The target was Si:ch1073-126c3.2 from Cypriniformes.

Target sequence: MESATIGRKWKQLLLFAFLSTLTHGQSHSSCLPADFSFDQLDKQLQNIKNCLETVSDNWTSYQHGNILNQLQALTDIIQRQDNKAFQKLLPENCPAPAVPENGGLLCLSVKDKIYCKPMCNAGYDFNFLRRSRLFEECSTATKHTWTTQYIGGNRLAICNKSHIAVSGAPSAYFPQGEDCHITKSNEQLTQNITNIFKSELAKVETTESESTKLLCGNINN

Starting minibinder sequence: MTEDEKKLVAFIHKLDEDVAKVKNKKQVAGLMGDIVKFAAEYPQFKERLSGFYENLLEIYKRL

Here is the predicted structure of the unmutated complex.
């Protein structure tokens, strides 16, 4: 008698556990739980980053390789989404500009034009003279080609290693400790350089109702 | 910054100003000659200056 009563309680508990498992599995029609937000993802990534050096120390080479491959795939996904957002700023028939390594492009779309200001990270300088030539344009007026310094096609600037910043305007350099990637992840830093660029563009364009985007190149060449 | 580096900065800032005002090949060729003269006086900057020379050469070709 006691054995039969215990068996029913166990069956009821197993049914609850099974239903909970099915309920969680049924939410997989979306890629993430319905209450999963950007803030939750950001917090989880920060938590992982804070302890990853310690927890990964005991991993095998295979486990390091597995995680590196997955992180690269995640990076590629987000980069593609960021590129899609930038493509929406490009006028039809304007090619995407090449983003300088060790620097970036601060782009502003207004009406049917796009302007991009090349910038170099601290410790880099422009290969060509850019002190008086702050930005480039692609529009119908430029026949849907970038106004380059004849560097080649859609390449607007080159950032070369240098301990002297001489070839660009002062506003065209990211400050020490605030490289393009750090700036892009910081709303205030991005807004600061954007306000400067809008001020520079005000000489040739009305900039009150426009979209801006910061693109960052790879570091370490 | 060294004293020679200060002279480089002054030279390049002036060069940039002058390049913005050029209207013909003769003016660009003059500025290219100025780079060669500066590089002869300050050979430690020759590699840096070659990039600016190439920039002016492309402008020269397209005027």
């Amino acid at each position: 008698m006691e054995s039969a009563t215990i068996g029913r309680k166990w069956k009821q508990l197993l049914l609850f556990a099974f239903l909970s498992t099915l309920t969680h599995g049924q939410s997989h029609s979306s890629c993430l739980p319905a209450d999963f937000s950007f803030d939750q993802l950001d917090k989880q990534l920060q938590n992982i980053k804070n302890c990853l050096e310690t927890v990964s120390d005991n991993w095998t080479s295979y486990q390091h390789g597995n995680i590196l491959n997955q992180l690269q795939a995640l990076t590629d996904i987000i980069q593609r989404q960021d590129n899609k957002a930038f493509q929406k700023l490009l006028p039809e028939n304007c090619p995407a500009p090449a983003v300088p390594e060790n620097g970036g492009l601060l782009c502003l779309s207004v009406k049917d034009k796009i302007y991009c200001k090349p910038m170099c990270n601290a410790g880099y300088d422009f290969n060509f003279l850019r002190r008086s030539r702050l930005f480039e344009e692609c529009s119908t007026a430029t026949k849907h080609t970038w106004t380059t310094q004849y560097i080649g096609g859609n390449r607007l600037a080159i950032c070369n290693k240098s301990h002297i910043a001489v070839s660009g305007a002062p506003s065209a350099y990211f400050p020490q400790g605030e490289d393009c990637h750090i700036t892009k992840s910081n709303e205030q830093l991005t807004q600061n350089i954007t306000n400067i660029f809008k001020s520079e563009l005000a000489k040739v364009e009305t900039t009150e109702s426009e979209s801006t985007k910061l693109l960052c190149g790879n570091i370490n060449n | 910054m060294t004293e020679d580096e200060k002279k480089l900065v002054a030279f390049i800032h002036k060069l940039d100003e002058d390049v913005a005002k050029v209207k013909n090949k003769k003016q660009v060729a003059g500025l290219m000659g100025d780079i060669v003269k500066f590089a002869a006086e300050y050979p430690q900057f020759k590699e840096r200056l070659s990039g600016f020379y190439e920039n002016l050469l492309e402008i020269y070709k397209r005027l």

All structures and binding effects described here were computed, and none was measured experimentally.

## Design 1: position 13

Editing binder His13 to Lys was a predicted loss for binding, so the starting sequence remained the parent, the best design so far. In helix 1, His13 had packed against target Arg131 and hydrogen-bonded to it, whereas lysine kept only the packing. A positive charge beside the arginine was probably unfavorable.

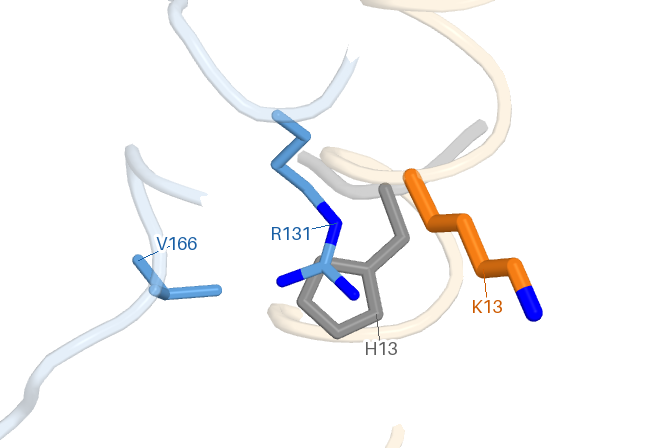
His13 to Lys, with the old side chain in gray, the new one in orange, and target Arg131 and Val166 in blue. These views use one predicted model apiece and draw its polar contacts as dashes; the text counts only contacts that most of the models share.

## Design 2: position 16

Following the edit of binder Asp16 to Tyr, the target was predicted to be bound far more weakly than by the parent. From helix 1, the aspartate had hydrogen-bonded to target Ser132 and to the loop backbone from Arg130 to Ser132. The edited binder could not be placed reliably. A bulky, neutral ring presumably could not replace a compact carboxylate in that network.

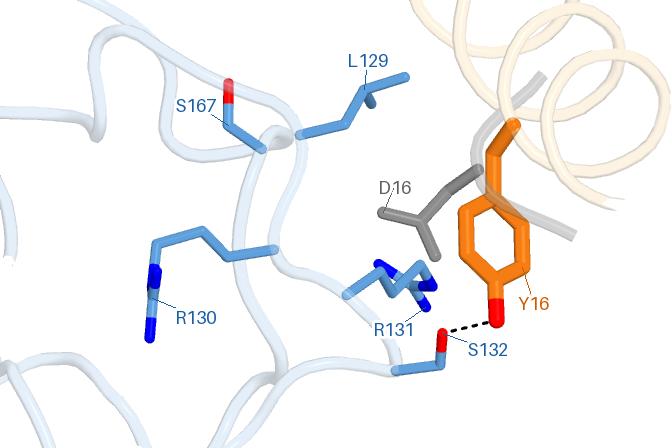
Asp16 to Tyr, beside target Leu129, Arg130, Arg131 and Ser132.

## Design 3: position 55

The binder edit Asn55 to Trp was predicted to severely compromise affinity. Asn55, in helix 3, had rested against target Phe128 and hydrogen-bonded to the backbone of Leu129. No dependable binding arrangement emerged with tryptophan, whose large ring may not have fitted so close to the target's main chain.

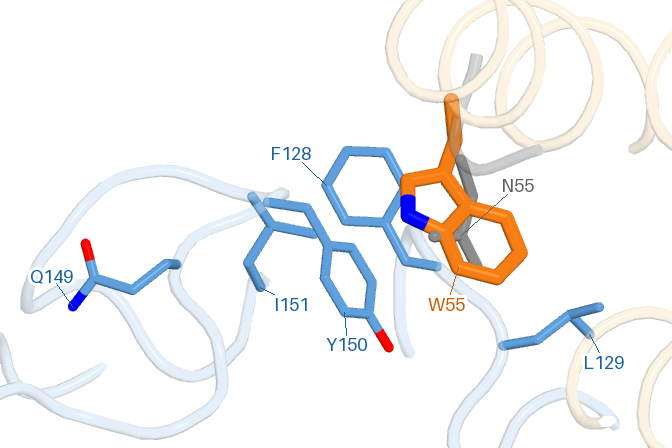
Asn55 to Trp, with target Phe128, Leu129 and Tyr150.

## Design 4: positions 5 and 55

Together, binder Glu5 to Asp and Asn55 to Gln were a predicted gain for binding, and both were carried forward. In helix 1, Asp5 preserved the hydrogen bond to target His163 and the packing against Ile164. Gln55 kept its predecessor's contacts and added packing against target Leu129 and Tyr150, while binder Arg62 gained a hydrogen bond to the target's Gln149 backbone. The longer amide plausibly helped, although neither edit was tested alone.

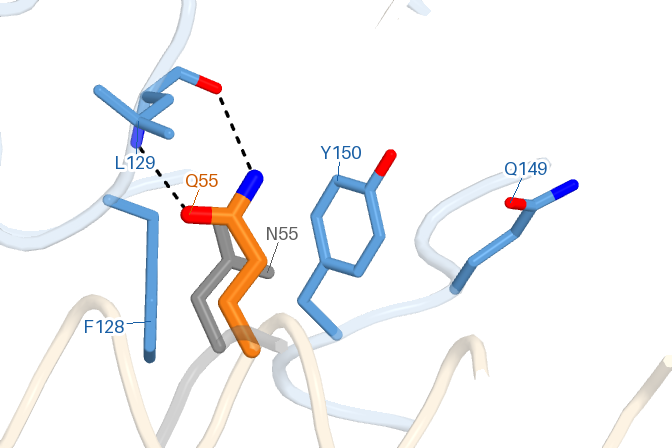
Asn55 to Gln, with target Phe128, Leu129, Gln149 and Tyr150.

## Design 5: positions 12 and 52

After binder Ile12 to Tyr and Phe52 to Leu, modelled binding was far weaker than the parent's. Tyr12, in helix 1, reached target Leu129 and Ser167 as well as Val166. In helix 3, Phe52 had covered target Asn127, Phe128, Leu129 and Ser167, but leucine retained only Leu129. Binder Arg62 also traded its backbone hydrogen bond for packing against target Tyr150. Lost aromatic coverage, crowding by tyrosine or both could have been responsible.

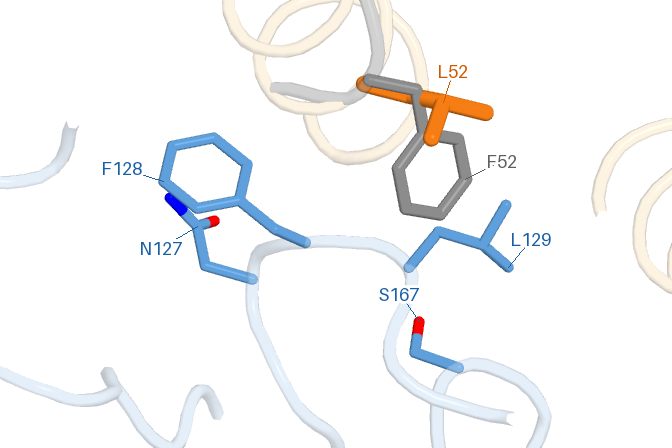
Phe52 to Leu, with target Asn127, Phe128, Leu129 and Ser167.

## Design 6: positions 55 and 62

The binder edits Gln55 to Asn and Arg62 to Gln lowered predicted affinity. Asn55 kept the hydrogen bond to the target backbone but no longer packed against Leu129 or Tyr150. Further along helix 3, Gln62 lost the bond to target Gln149 and lay against Tyr150, as did binder Glu58. The result was consistent with a benefit from the longer amide at position 55, without isolating it.

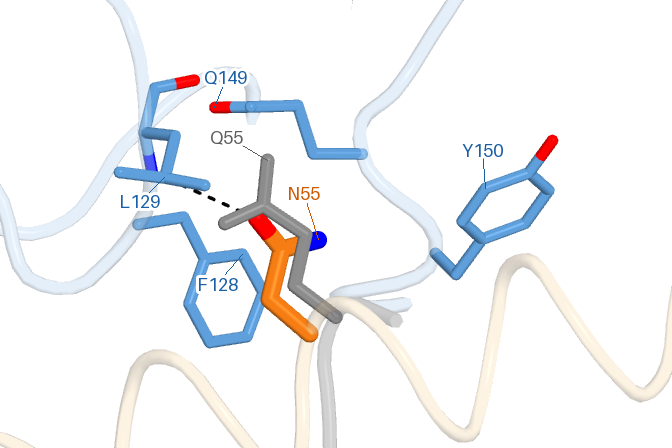
Gln55 to Asn, near target Phe128, Leu129, Gln149 and Tyr150.

## Design 7: position 13

Binder His13 to Phe was essentially neutral for predicted binding and was not retained. Phenylalanine packed against target Arg131 without the hydrogen bond, while binder Arg48 gained a hydrogen bond to target Ser167, and binder Arg62 one to the target's Thr148 backbone. Histidine's bond thus appeared replaceable, perhaps because an aromatic face suits arginine or because the new bonds compensated.

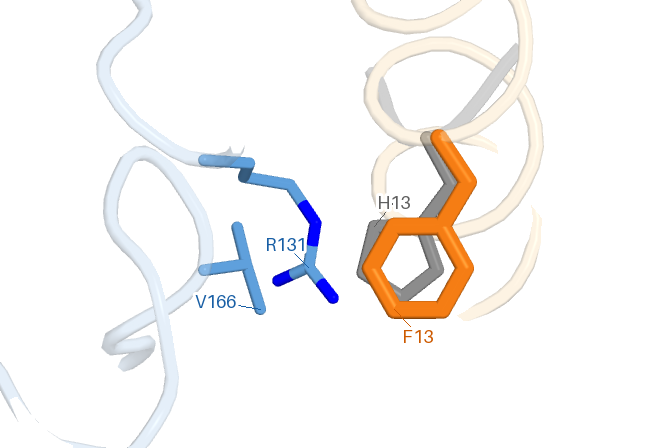
His13 to Phe, with target Arg131 and Val166.

## Design 8: positions 5 and 58

Following binder Asp5 to His and Glu58 to Asp, the target was expected to be bound less well than by the parent. His5 lost the hydrogen bond to target His163 and only grazed Ile164. Position 58, in helix 3, made marginal contact before and after, so position 5 seemed the likelier cause.

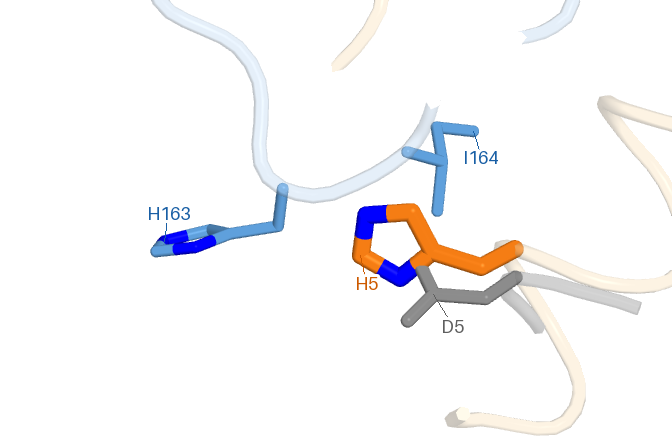
Asp5 to His, with target His163 and Ile164.

## Design 9: positions 8 and 12

The binder edits Leu8 to Met and Ile12 to Lys sharply reduced computed affinity. In the parent's helix 1, Leu8 had brushed target Ile164 and Ile12 had packed against Val166. The new complex was too uncertain for contacts to be assigned. Burying a charge against valine would be costly, though methionine may also have contributed.

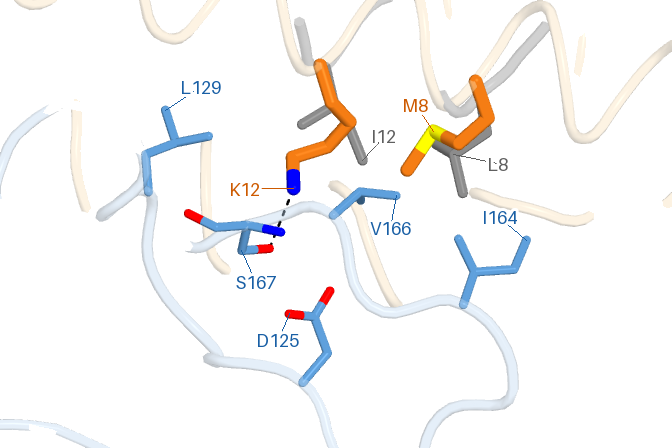
Ile12 to Lys and Leu8 to Met, with target Leu129, Ile164 and Val166.

## Design 10: positions 5 and 48

Binder Asp5 to Ser with Arg48 to Gln amounted to a large predicted loss for binding. Ser5 gave up the bond to target His163 and most contact with Ile164. In helix 3, Arg48 had formed a salt bridge with target Asp125 and a hydrogen bond to Ser162. Glutamine instead hydrogen-bonded to Asp125 and the Ile164 backbone. Removing either charged side chain could have mattered.

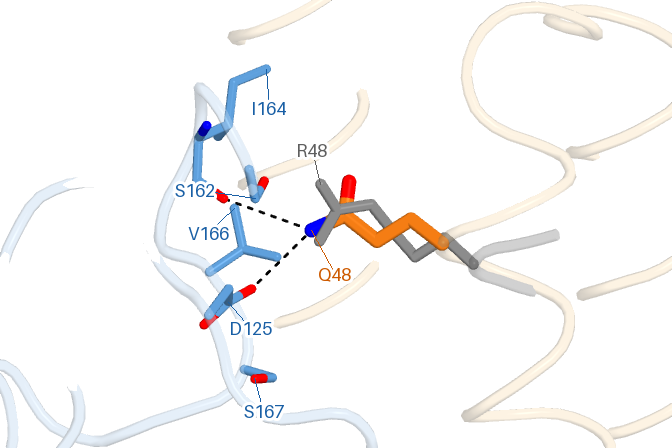
Arg48 to Gln, with target Asp125, Ser162 and Ile164.

## Design 11: position 48

After binder Arg48 to Lys, the target was predicted to be bound better than by the parent, and the edit was kept. Lysine maintained the salt bridge with target Asp125 and the bond to Ser162, and added a hydrogen bond to the Ile164 backbone. Its smaller charged tip may have fitted more readily among these partners.

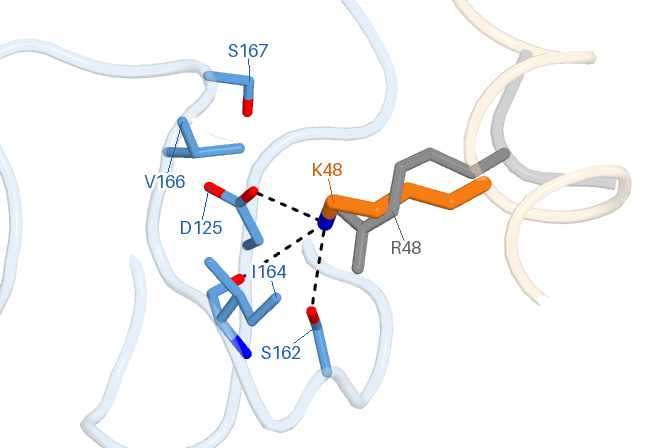
Arg48 to Lys, with target Asp125, Ser162 and Ile164.

## Design 12: position 16

The binder edit Asp16 to Glu compromised predicted affinity. Glutamate retained the packing on target Arg131 and the bonds to Ser132, and added a bond to the Arg131 backbone. Binder Val9 also gained contact with target Ile164. These contacts did not explain the decline, although the longer side chain may have been harder to hold in place.

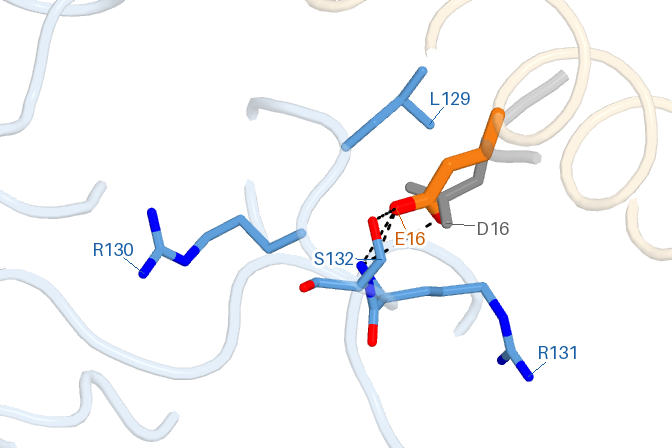
Asp16 to Glu, beside target Leu129, Arg130, Arg131 and Ser132.

## Design 13: positions 5 and 13

Binder Asp5 to Asn with His13 to Leu was a large loss for modelled binding. Both positions kept their packing, against target Ile164 and Arg131 respectively, but lost their hydrogen bonds to His163 and Arg131. Unlike phenylalanine, leucine offered the arginine no aromatic face. That effect could not be separated from removal of the acid at position 5.

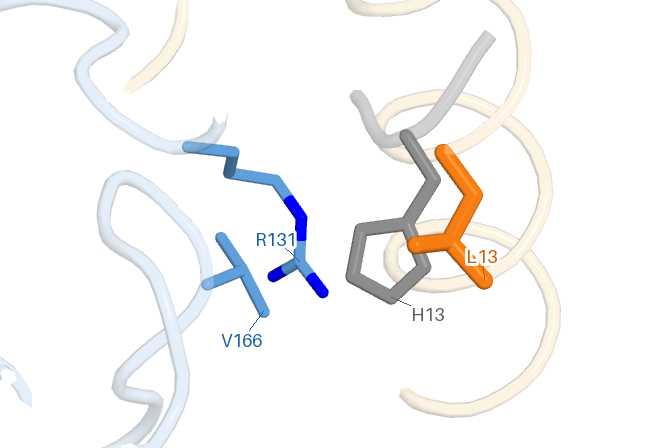
His13 to Leu, with target Arg131 and Val166.

## Design 14: positions 5 and 9

Following binder Asp5 to Pro and Val9 to Phe, predicted binding fell far below the parent's. Asp5 had engaged target His163 and Ile164, and Val9 had lain against Val166, but the edited binder found no convincing position on the target. Proline may have disturbed helix 1, and phenylalanine may have overfilled the valine's space.

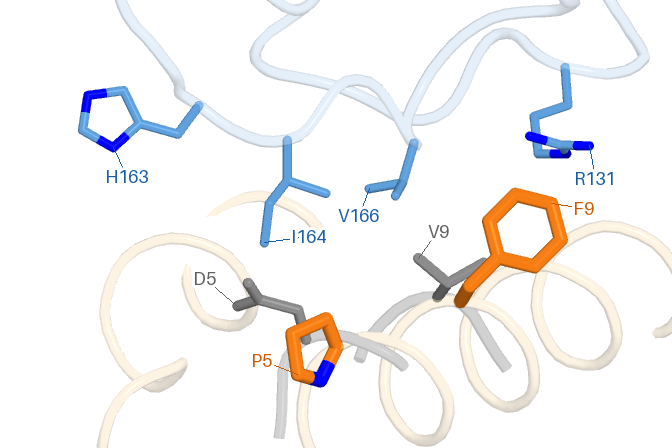
Val9 to Phe and Asp5 to Pro, with target His163, Ile164 and Val166.

## Design 15: positions 12 and 58

The binder edits Ile12 to Val and Glu58 to Asn boosted predicted affinity, and both passed into the parent. Val12 still packed against target Val166, and position 58 remained at the fringe of target Tyr150. The only new contact lay elsewhere, between binder Met1 and target Ile164, so the local contacts did not account for the gain.

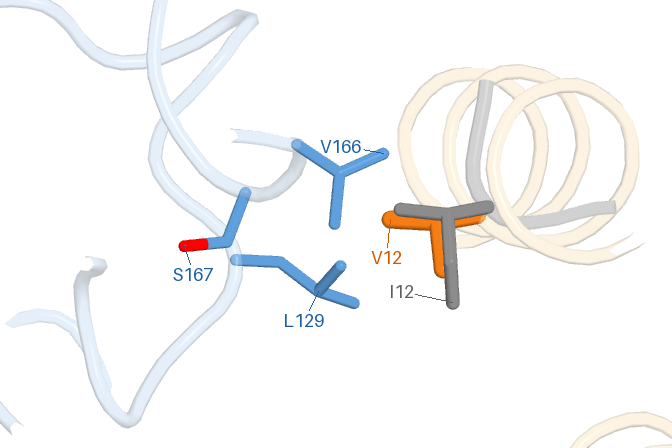
Ile12 to Val, with target Leu129, Val166 and Ser167.

## Design 16: positions 22 and 51

Binder Val22 to Ala with Gly51 to Asp made little difference to predicted binding, and neither was kept. Position 22, in a loop, had no persistent target contact in either form. In helix 3, Asp51 packed against target Asn127, where glycine had only skimmed Asn127 and Phe128, with no evident net benefit.

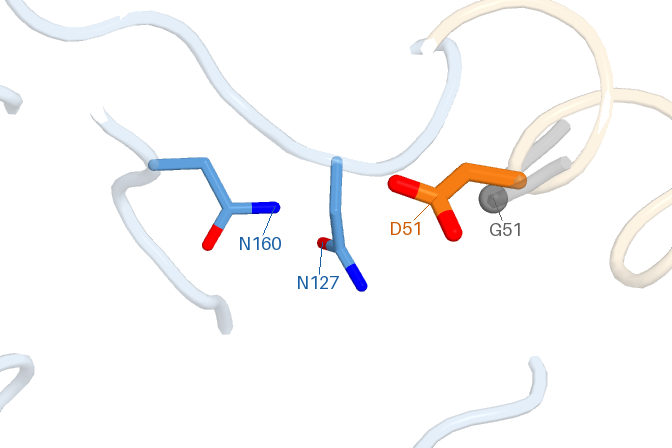
Gly51 to Asp, with target Asn127 and Asn160.

## Design 17: positions 52 and 55

After binder Phe52 to Leu and Gln55 to Leu, the target was predicted to be bound more weakly than by the parent. Leu52 again reached only target Leu129. Leu55 packed against target Phe128, Leu129 and Gln149, but could not make the backbone hydrogen bond. Binder Lys48 lost its bond to target Ser162, while binder Arg62 gained contact with target Ile151. The added packing apparently did not offset these losses.

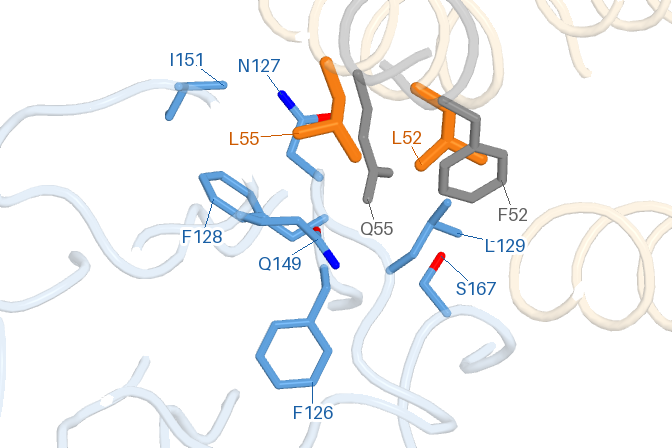
Gln55 to Leu and Phe52 to Leu, with target Asn127, Phe128, Leu129, Gln149 and Ser167.

## Resulting binder and target preferences

Design 15 was the best overall, with far better predicted binding than the start. It carried Glu5 to Asp, Ile12 to Val, Arg48 to Lys, Asn55 to Gln and Glu58 to Asn, and its interface was modelled with confidence.

Final sequence: MTEDDKKLVAFVHKLDEDVAKVKNKKQVAGLMGDIVKFAAEYPQFKEKLSGFYEQLLNIYKRL

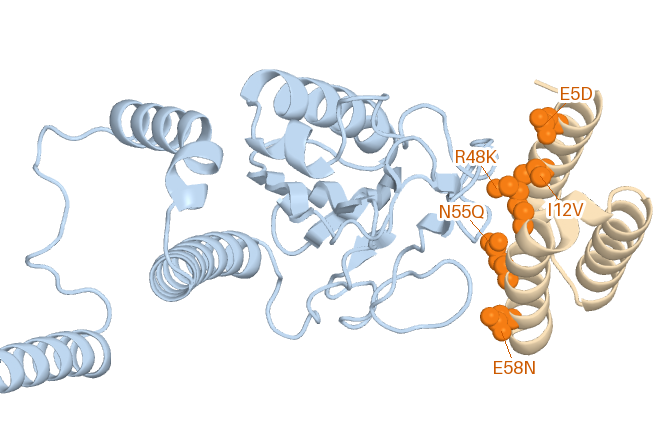
The final complex, with the target in pale blue, the binder in pale orange and side chains differing from the start as orange spheres.

In binder helix 1, the predictions favored short acids at position 5, facing target His163, and at position 16, facing the target loop at Arg131 and Ser132. Histidine or phenylalanine suited position 13 beside target Arg131. Aliphatic side chains supplied the packing, with binder Val9 and Val12 on target Val166, and binder Leu15 and Val19 on target Leu129.

In helix 3, they favored a positive charge at position 48, preferably lysine, for target Asp125. They also favored phenylalanine at position 52, spanning target Asn127 to Leu129 and Ser167, and glutamine at position 55, combining packing with a hydrogen bond to the target's Leu129 backbone.

Single edits argued against lysine at binder position 13, tyrosine or glutamate at 16, and tryptophan at 55. With less certainty, paired edits argued against removing the charge at 5 or 48, placing bulky or charged residues against target Val166, and giving up the ring at 52.